The target is the 14 kDa phosphohistidine phosphatase, with this sequence: MAAAEAEALGRVADVEIDGGGVFKYVLLRVRPRRAGAAGKEVVRGHGWAEYHADIYDKAAAELERQGLDCECLGGGRISHQHEEKKIHVYGYSVGFGRANHSVTTEKLKAKYPDYEITWADEGY

The starting binder is a nanobody, numbered sequentially rather than by an antibody scheme: QLQLVESGGGLVQAGGSMRLSCAASRNIRYYVMGWHRQAPGKQRELVAKILSRSPKYADSVKGRFTISRDNTKNTVYLQMNSLKVEDTAVYYCAAVHENSEEIYWGQGTQVTVSS

Here is the predicted structure of the unmutated complex.
């Protein structure tokens, strides 16, 4: 059980965002269900979501089926200009609060090493 | 519009427990549901709020109060344990729409904690 959860955590992508556009995102902490285990932060952002809660609810349901819990660490928006290789991270979620956009940016830089990626706390 | 009705308030001795309920007139899925309180002569303060399954608490109640929701009943709860005299206040249910940020308030329920 614990080994299966640790294996499942390793398969959870650090970043899943739409390939372009302006959309809502959430920063999540994903952990095995057992107490005291470390975990990792992951980024989820999608234009199909009208609300930050939509992204969180989908991610939480998927992770729970794999024995993983998740906590929402806040949200915001991502502007993904794939043609220009630019990403901007900004804003907040009314209910979940503002994510630490610098953490989100570090995750994005790992996936998009040739992009110009910036962040700001302001915006909505 | 969204109507909120609180219930469950009353008199309780210090150290006791009480559960408040807030019934909403429609689906509350996309609302930040919360509890605020106002003691005599003081400003209204946030006690707890919840969006989806993500609660947040004021430092003064952390570990003693639990906010939860029942989606099938469009109802939000505040479980209050280890009550103190300083928890005495009128408790208000609030709903904030996630996108429009419009705020809806209930009429309040009195909680009185006696020593």
């Amino acid at each position: 059980m614990a080994a299966a959860e640790a294996e499942a955590l390793g398969r959870v992508a650090d970043v899943e965002i739409d390939g372009g556009g302006v959309f809502k995102y959430v920063l999540l902490r994903v952990r095995p269900r057992r107490a005291g285990a470390a975990g990792k932060e992951v980024v989820r952002g999608h234009g199909w979501a009208e609300y930050h809660a939509d992204i969180y609810d989908k991610a939480a349901a998927e992770l729970e089926r794999q024995g993983l819990d998740c906590e929402c660490l806040g949200g915001g928006r991502i502007s993904h200009q794939h043609e220009e290789k630019k990403i901007h991270v900004y804003g907040y979620s009314v209910g979940f609060g503002r994510a630490n956009h610098s953490v989100t940016t570090e995750k994005l830089k790992a996936k998009y090493p040739d992009y110009e990626i910036t962040w700001a706390d302001e915006g909505y | 519009q969204l109507q909120l009705v609180e219930s469950g308030g009353g008199l309780v001795q210090a150290g006791g427990s009480m559960r408040l309920s807030c019934a909403a007139s429609r689906n509350i899925r996309y609302y930040v549901m919360g509890w605020h309180r106002q003691a005599p002569g003081k400003q209204r303060e946030l006690v707890a709020k919840i969006l989806s399954r993500s609660p947040k608490y004021a430092d003064s109640v952390k570990g003693r109060f639990t906010i939860s929701r029942d989606n099938t009943k469009n109802t939000v709860y505040l479980q209050m344990n280890s009550l103190k005299v300083e928890d005495t206040a009128v408790y208000y249910c609030a709903a904030v729409h996630e996108n429009s940020e419009e705020i809806y308030w209930g009429q309040g329920t009195q909680v009185t904690v006696s020593s």

All the structures and outcomes here are computed predictions, and none has been measured in the laboratory.

We begin with E101W, in the binder's CDR3, and predicted affinity is lower. The glutamate hydrogen-bonds to target Y92 and rests against V94. Tryptophan touches the same residues but gives up that bond, and a new one between binder N99 and target Y124 apparently does not compensate. The starting sequence remains our working design.

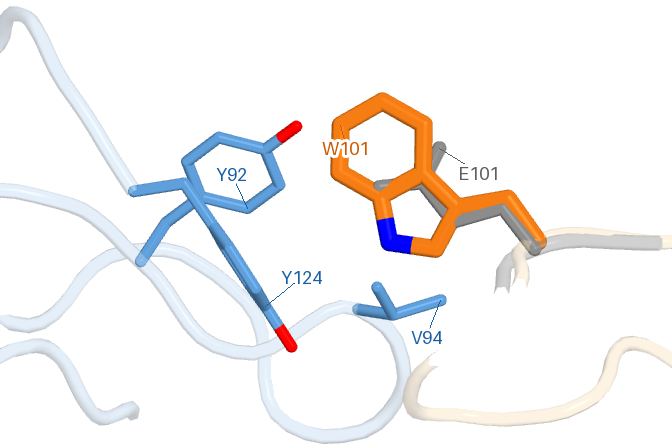
E101W is shown with the old side chain in gray, the new one in orange, and target Y92, V94 and Y124 in blue. The close-ups each come from a single predicted structure, whose polar contacts are dashed; only those that persist from model to model count as bonds in the text.

In the same loop, N99F is predicted to be severely damaging. The asparagine lies against target Y51 and hydrogen-bonds to the backbone of E50. Phenylalanine cannot be placed reliably, and its side chain has no way to make that bond, which may explain the loss.

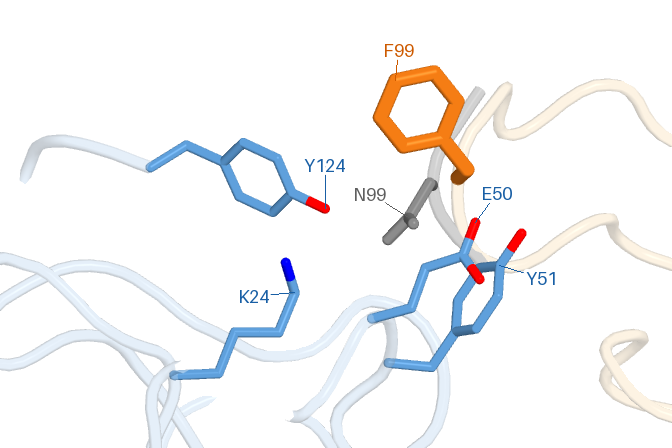
N99F is shown with target K24, E50, Y51 and Y124.

Moving to CDR2, S52N is expected to reduce affinity sharply. The serine sits against a target helix, touching Y56 and hydrogen-bonding to D57. Asparagine is also polar, but it is longer and its position is uncertain, so perhaps there is little room here.

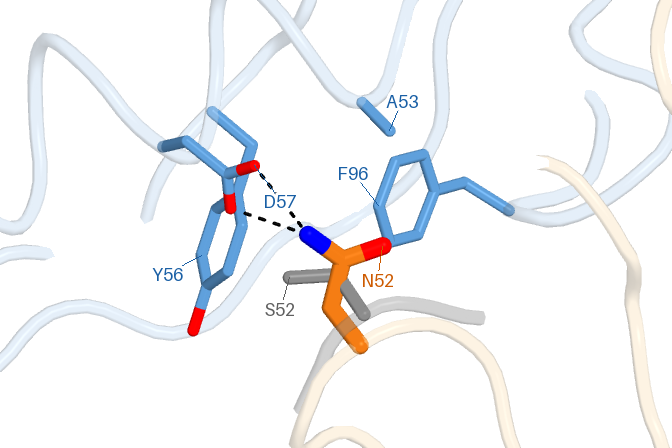
S52N is shown with target A53, Y56, D57 and F96.

Next door, R53V lowers predicted affinity. The edit removes a salt bridge to target E64, and the valine has no dependable placement from which to judge what it offers instead.

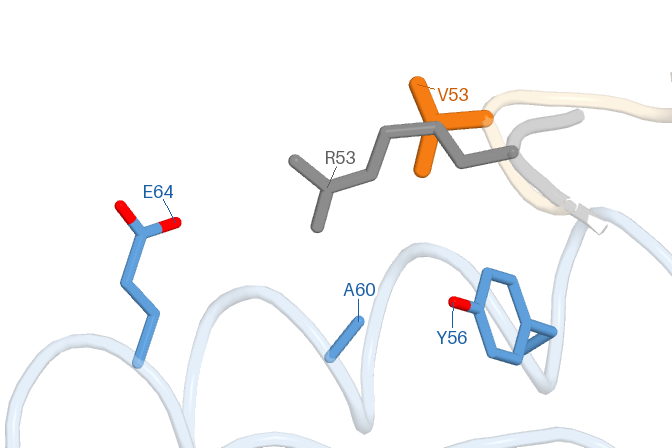
R53V is shown with target Y56, A60 and E64.

At the same position, R53N is predicted to be advantageous, and it enters the working design. The salt bridge to target E64 goes here too, so it is evidently dispensable. Asparagine only grazes target Y56, while binder Y30 gains contact with target A53. The benefit may come from how the neighboring loops settle.

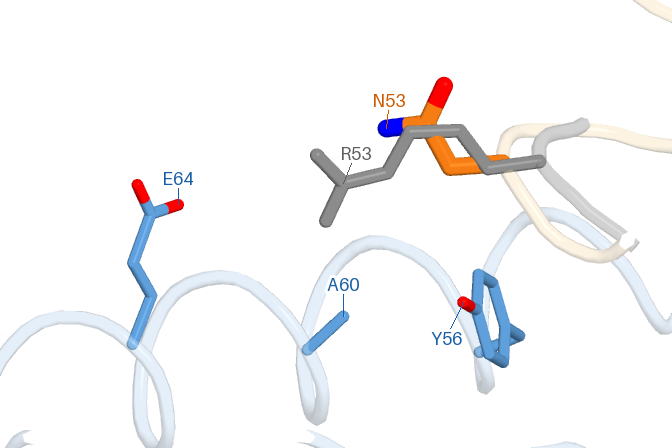
R53N is shown with target Y56, A60 and E64.

With S54N, predicted affinity is higher, and we carry this edit forward too. The serine touches target Y56 and F96. Asparagine keeps that packing and reaches C72, on a target strand, hydrogen-bonding to its backbone. An amide is well suited to pairing with exposed backbone, which plausibly outweighs the lost contact between binder E98 and target H52.

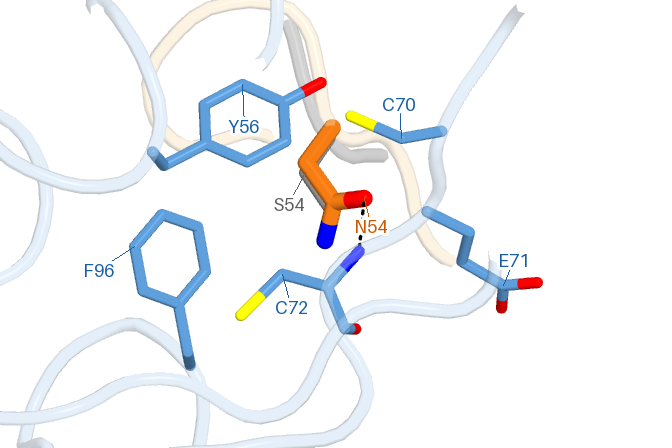
S54N is shown with target Y56, C70, E71, C72 and F96.

The S52H mutant has much lower predicted affinity than the working design. Histidine finds no well-defined position where serine meets target Y56 and D57. As with asparagine, being able to hydrogen-bond seems insufficient when the side chain is larger.

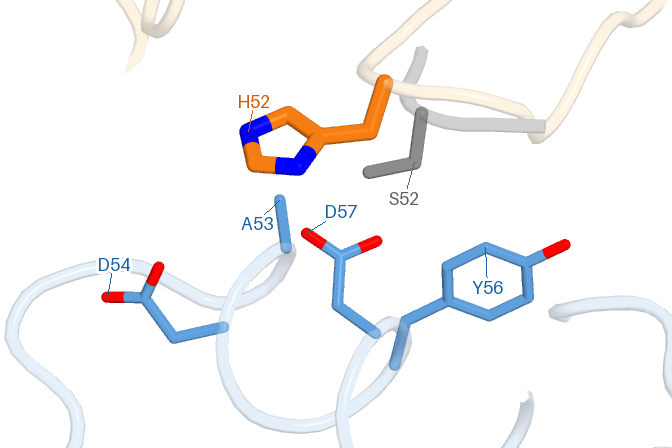
S52H is shown with target A53, D54, Y56 and D57.

N53F is expected to reduce affinity. Asparagine and phenylalanine each merely brush target Y56, so the contacts do not explain the difference. Taken with the valine result, it suggests that a hydrophobic group finds little to bury itself against here.

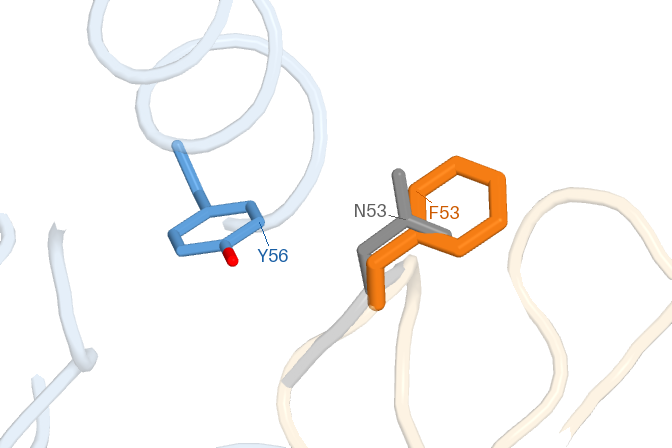
N53F is shown with target Y56.

Back in CDR3, H97V is predicted to be damaging. The histidine ring leans on target Y51, whereas valine leaves it and only skims V94. Binder E98 gains hydrogen bonds to target H52 and S93, but binder N99 loses its bond to the target's E50 backbone. The hold on E50 and Y51 appears to be worth more than the replacements.

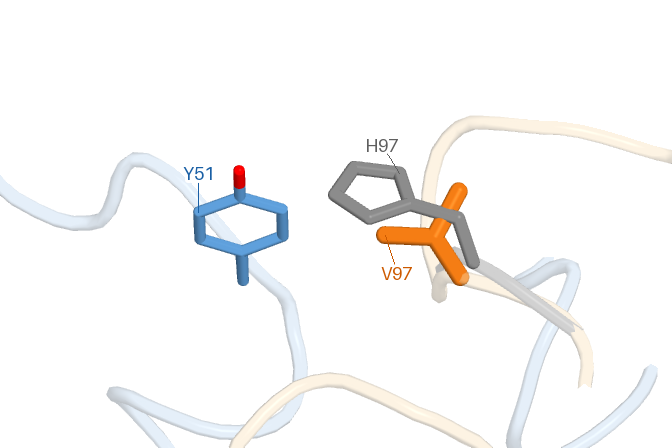
H97V is shown with target Y51.

In CDR1, R29S gives lower predicted affinity. The arginine forms a salt bridge with D54 on the target helix, while serine makes no lasting contact. This acidic patch probably rewards a side chain with both reach and positive charge.

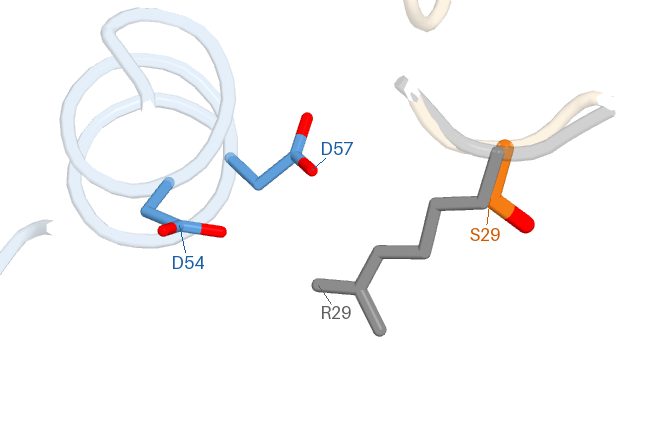
R29S is shown with target D54 and D57.

For S52F, predicted affinity is far lower. The ring does lie against target A53, Y56 and D57, but serine's hydrogen bond to D57 is gone. Binder R29 also loses its salt bridge to target D54, and binder N99 its bond to the target's E50 backbone. Bulk here seems to disturb the seating of the other loops.

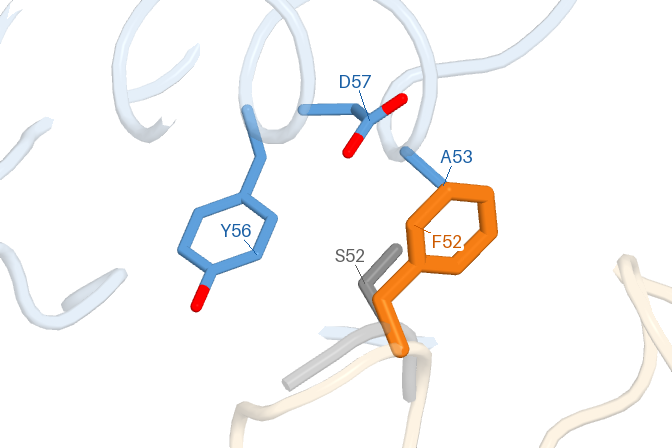
S52F is shown with target A53, Y56 and D57.

The CDR1 edit V32L is expected to enhance affinity, and it joins N53 and N54 in the working design. Valine and leucine both rest on target G95, so no new partner accounts for the gain. Glycine leaves its backbone accessible, and the longer leucine may cover it more snugly.

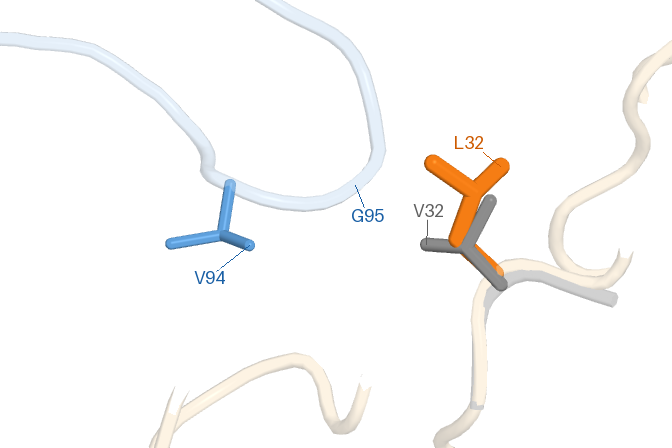
V32L is shown with target V94 and G95.

N54V is predicted to be strongly damaging. Valine still touches target Y56, C72 and F96, but its side chain cannot hydrogen-bond to the C72 backbone. Nearby, binder K56 loses its own bond to that backbone and its salt bridge to target E71. Binder N53 gains packing and a hydrogen bond with target Y56, apparently too little to replace the polar links to the strand.

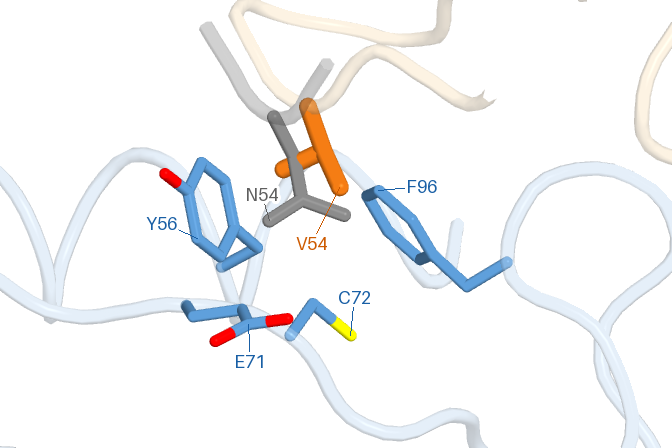
N54V is shown with target Y56, E71, C72 and F96.

N99H is predicted to be tolerated, with essentially no change, so the working design keeps asparagine. Histidine preserves the bond to the target's E50 backbone and the contact with Y51, and adds packing against E50. Set beside phenylalanine, this suggests that a ring is acceptable provided it can hydrogen-bond.

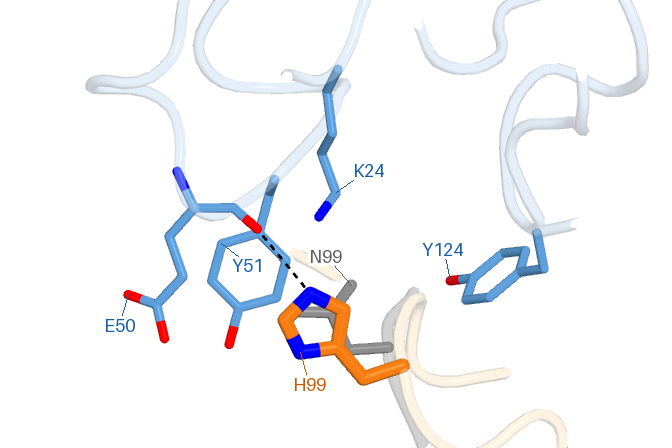
N99H is shown with target K24, E50, Y51 and Y124.

Predicted affinity falls with N54M. Methionine keeps contact with target Y56 and F96 and touches E71, but gives up C72. Binder K56 again loses its links to target E71 and C72, and binder E98 loses its bond to the target's A53 backbone. Hydrophobic packing looks like a poor exchange for these polar interactions.

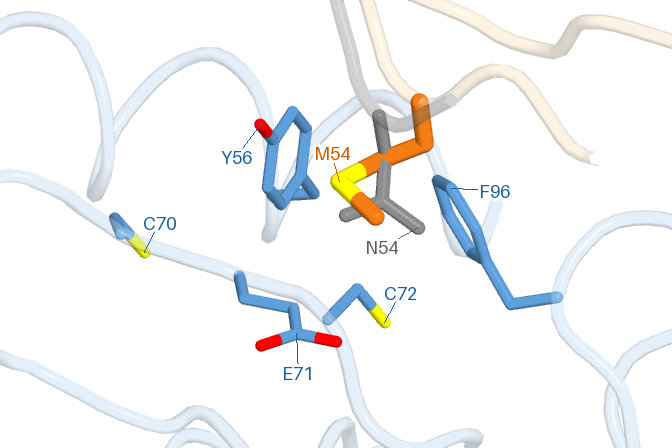
N54M is shown with target Y56, C70, E71, C72 and F96.

N54T is expected to reduce affinity greatly. Threonine's placement is too uncertain for us to read its contacts. Its short, branched side chain may be unable to meet the target's C72 backbone as asparagine does.

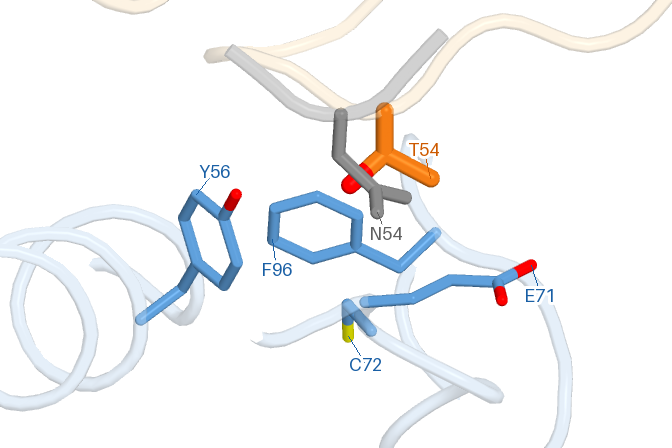
N54T is shown with target Y56, E71, C72 and F96.

The charge reversal E101R leaves predicted affinity about the same, and it is not carried forward. In the working design, the glutamate now only touches target V94. Arginine keeps that contact, hydrogen-bonds to Y92 and reaches Y124, without a net benefit. The sign of the charge seems to matter little here.

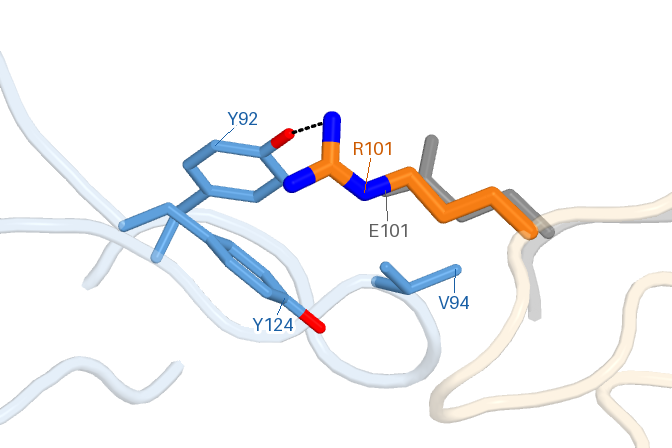
E101R is shown with target Y92, V94 and Y124.

In CDR1, Y30D is predicted to be highly damaging. The tyrosine lies across target Y51, A53 and D54 and hydrogen-bonds to D54. Aspartate has no reliable modelled position. It removes the broad ring and would bring a negative charge near the acidic helix, and either change could contribute.

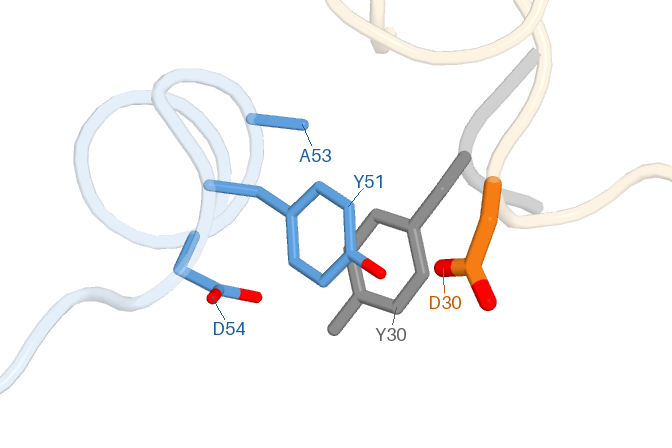
Y30D is laid onto the earlier design's pose, with target Y51, A53 and D54.

With N54S, which restores the starting residue, predicted affinity is much lower. Serine touches target Y56 and F96 and here even hydrogen-bonds to the C72 backbone, but it lacks asparagine's packing against C72. The bond alone therefore seems insufficient, although the contacts do not fully explain so large a drop.

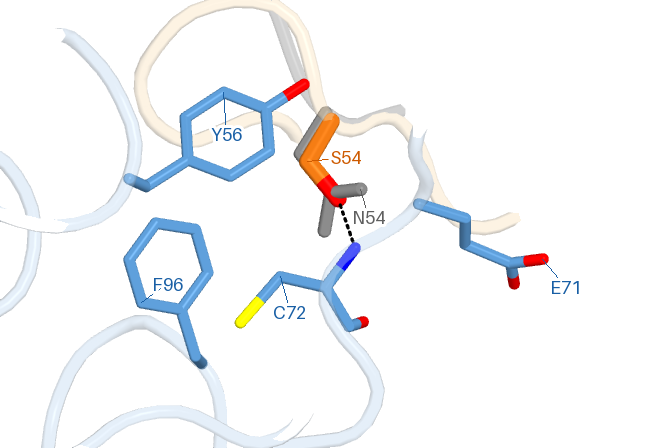
N54S is shown with target Y56, E71, C72 and F96.

The best design of the series combines V32L, R53N and S54N. Its predicted affinity is far higher than that of the starting nanobody, and its interface is modelled with confidence.

Here is its sequence: QLQLVESGGGLVQAGGSMRLSCAASRNIRYYLMGWHRQAPGKQRELVAKILSNNPKYADSVKGRFTISRDNTKNTVYLQMNSLKVEDTAVYYCAAVHENSEEIYWGQGTQVTVSS

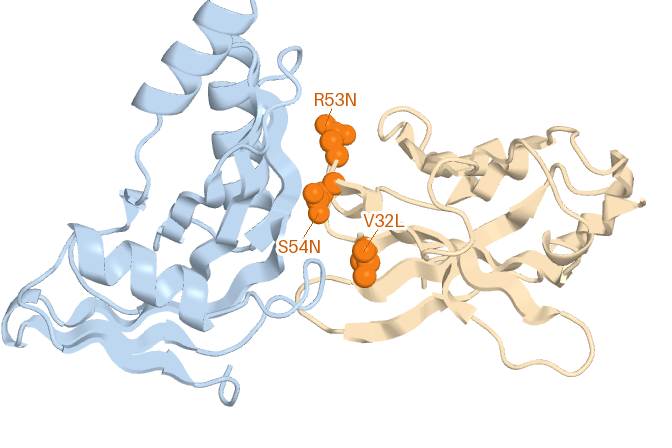
The final complex is shown with the target in pale blue, the binder in pale orange, and the side chains from V32L, R53N and S54N as orange spheres.

So what does this target want from a binder? Along its acidic helix, the predictions favor a long, positive R29 pairing with target D54 and D57, an aromatic Y30 that packs and hydrogen-bonds, and a small S52 bonding to target D57. At the strand, they favor binder N54, which both packs against target C72 and bonds to its backbone, with binder K56 reaching target E71 alongside. Binder position 53 does best with asparagine among the residues tried.

Over target G95, leucine is preferred to valine at binder position 32. Around target E50 and Y51, the predictions favor histidine at binder position 97 and a hydrogen-bond donor, asparagine or histidine, at 99. Binder L51 and E98 also sit in the interface, but no mutant probes them, while position 101 accepts either glutamate or arginine.

The binder edits to avoid, by these predictions, are enlarging S52, replacing N54, shortening R29, putting aspartate at 30, and placing hydrophobic side chains like those tried at 53, 97, 99 and 101.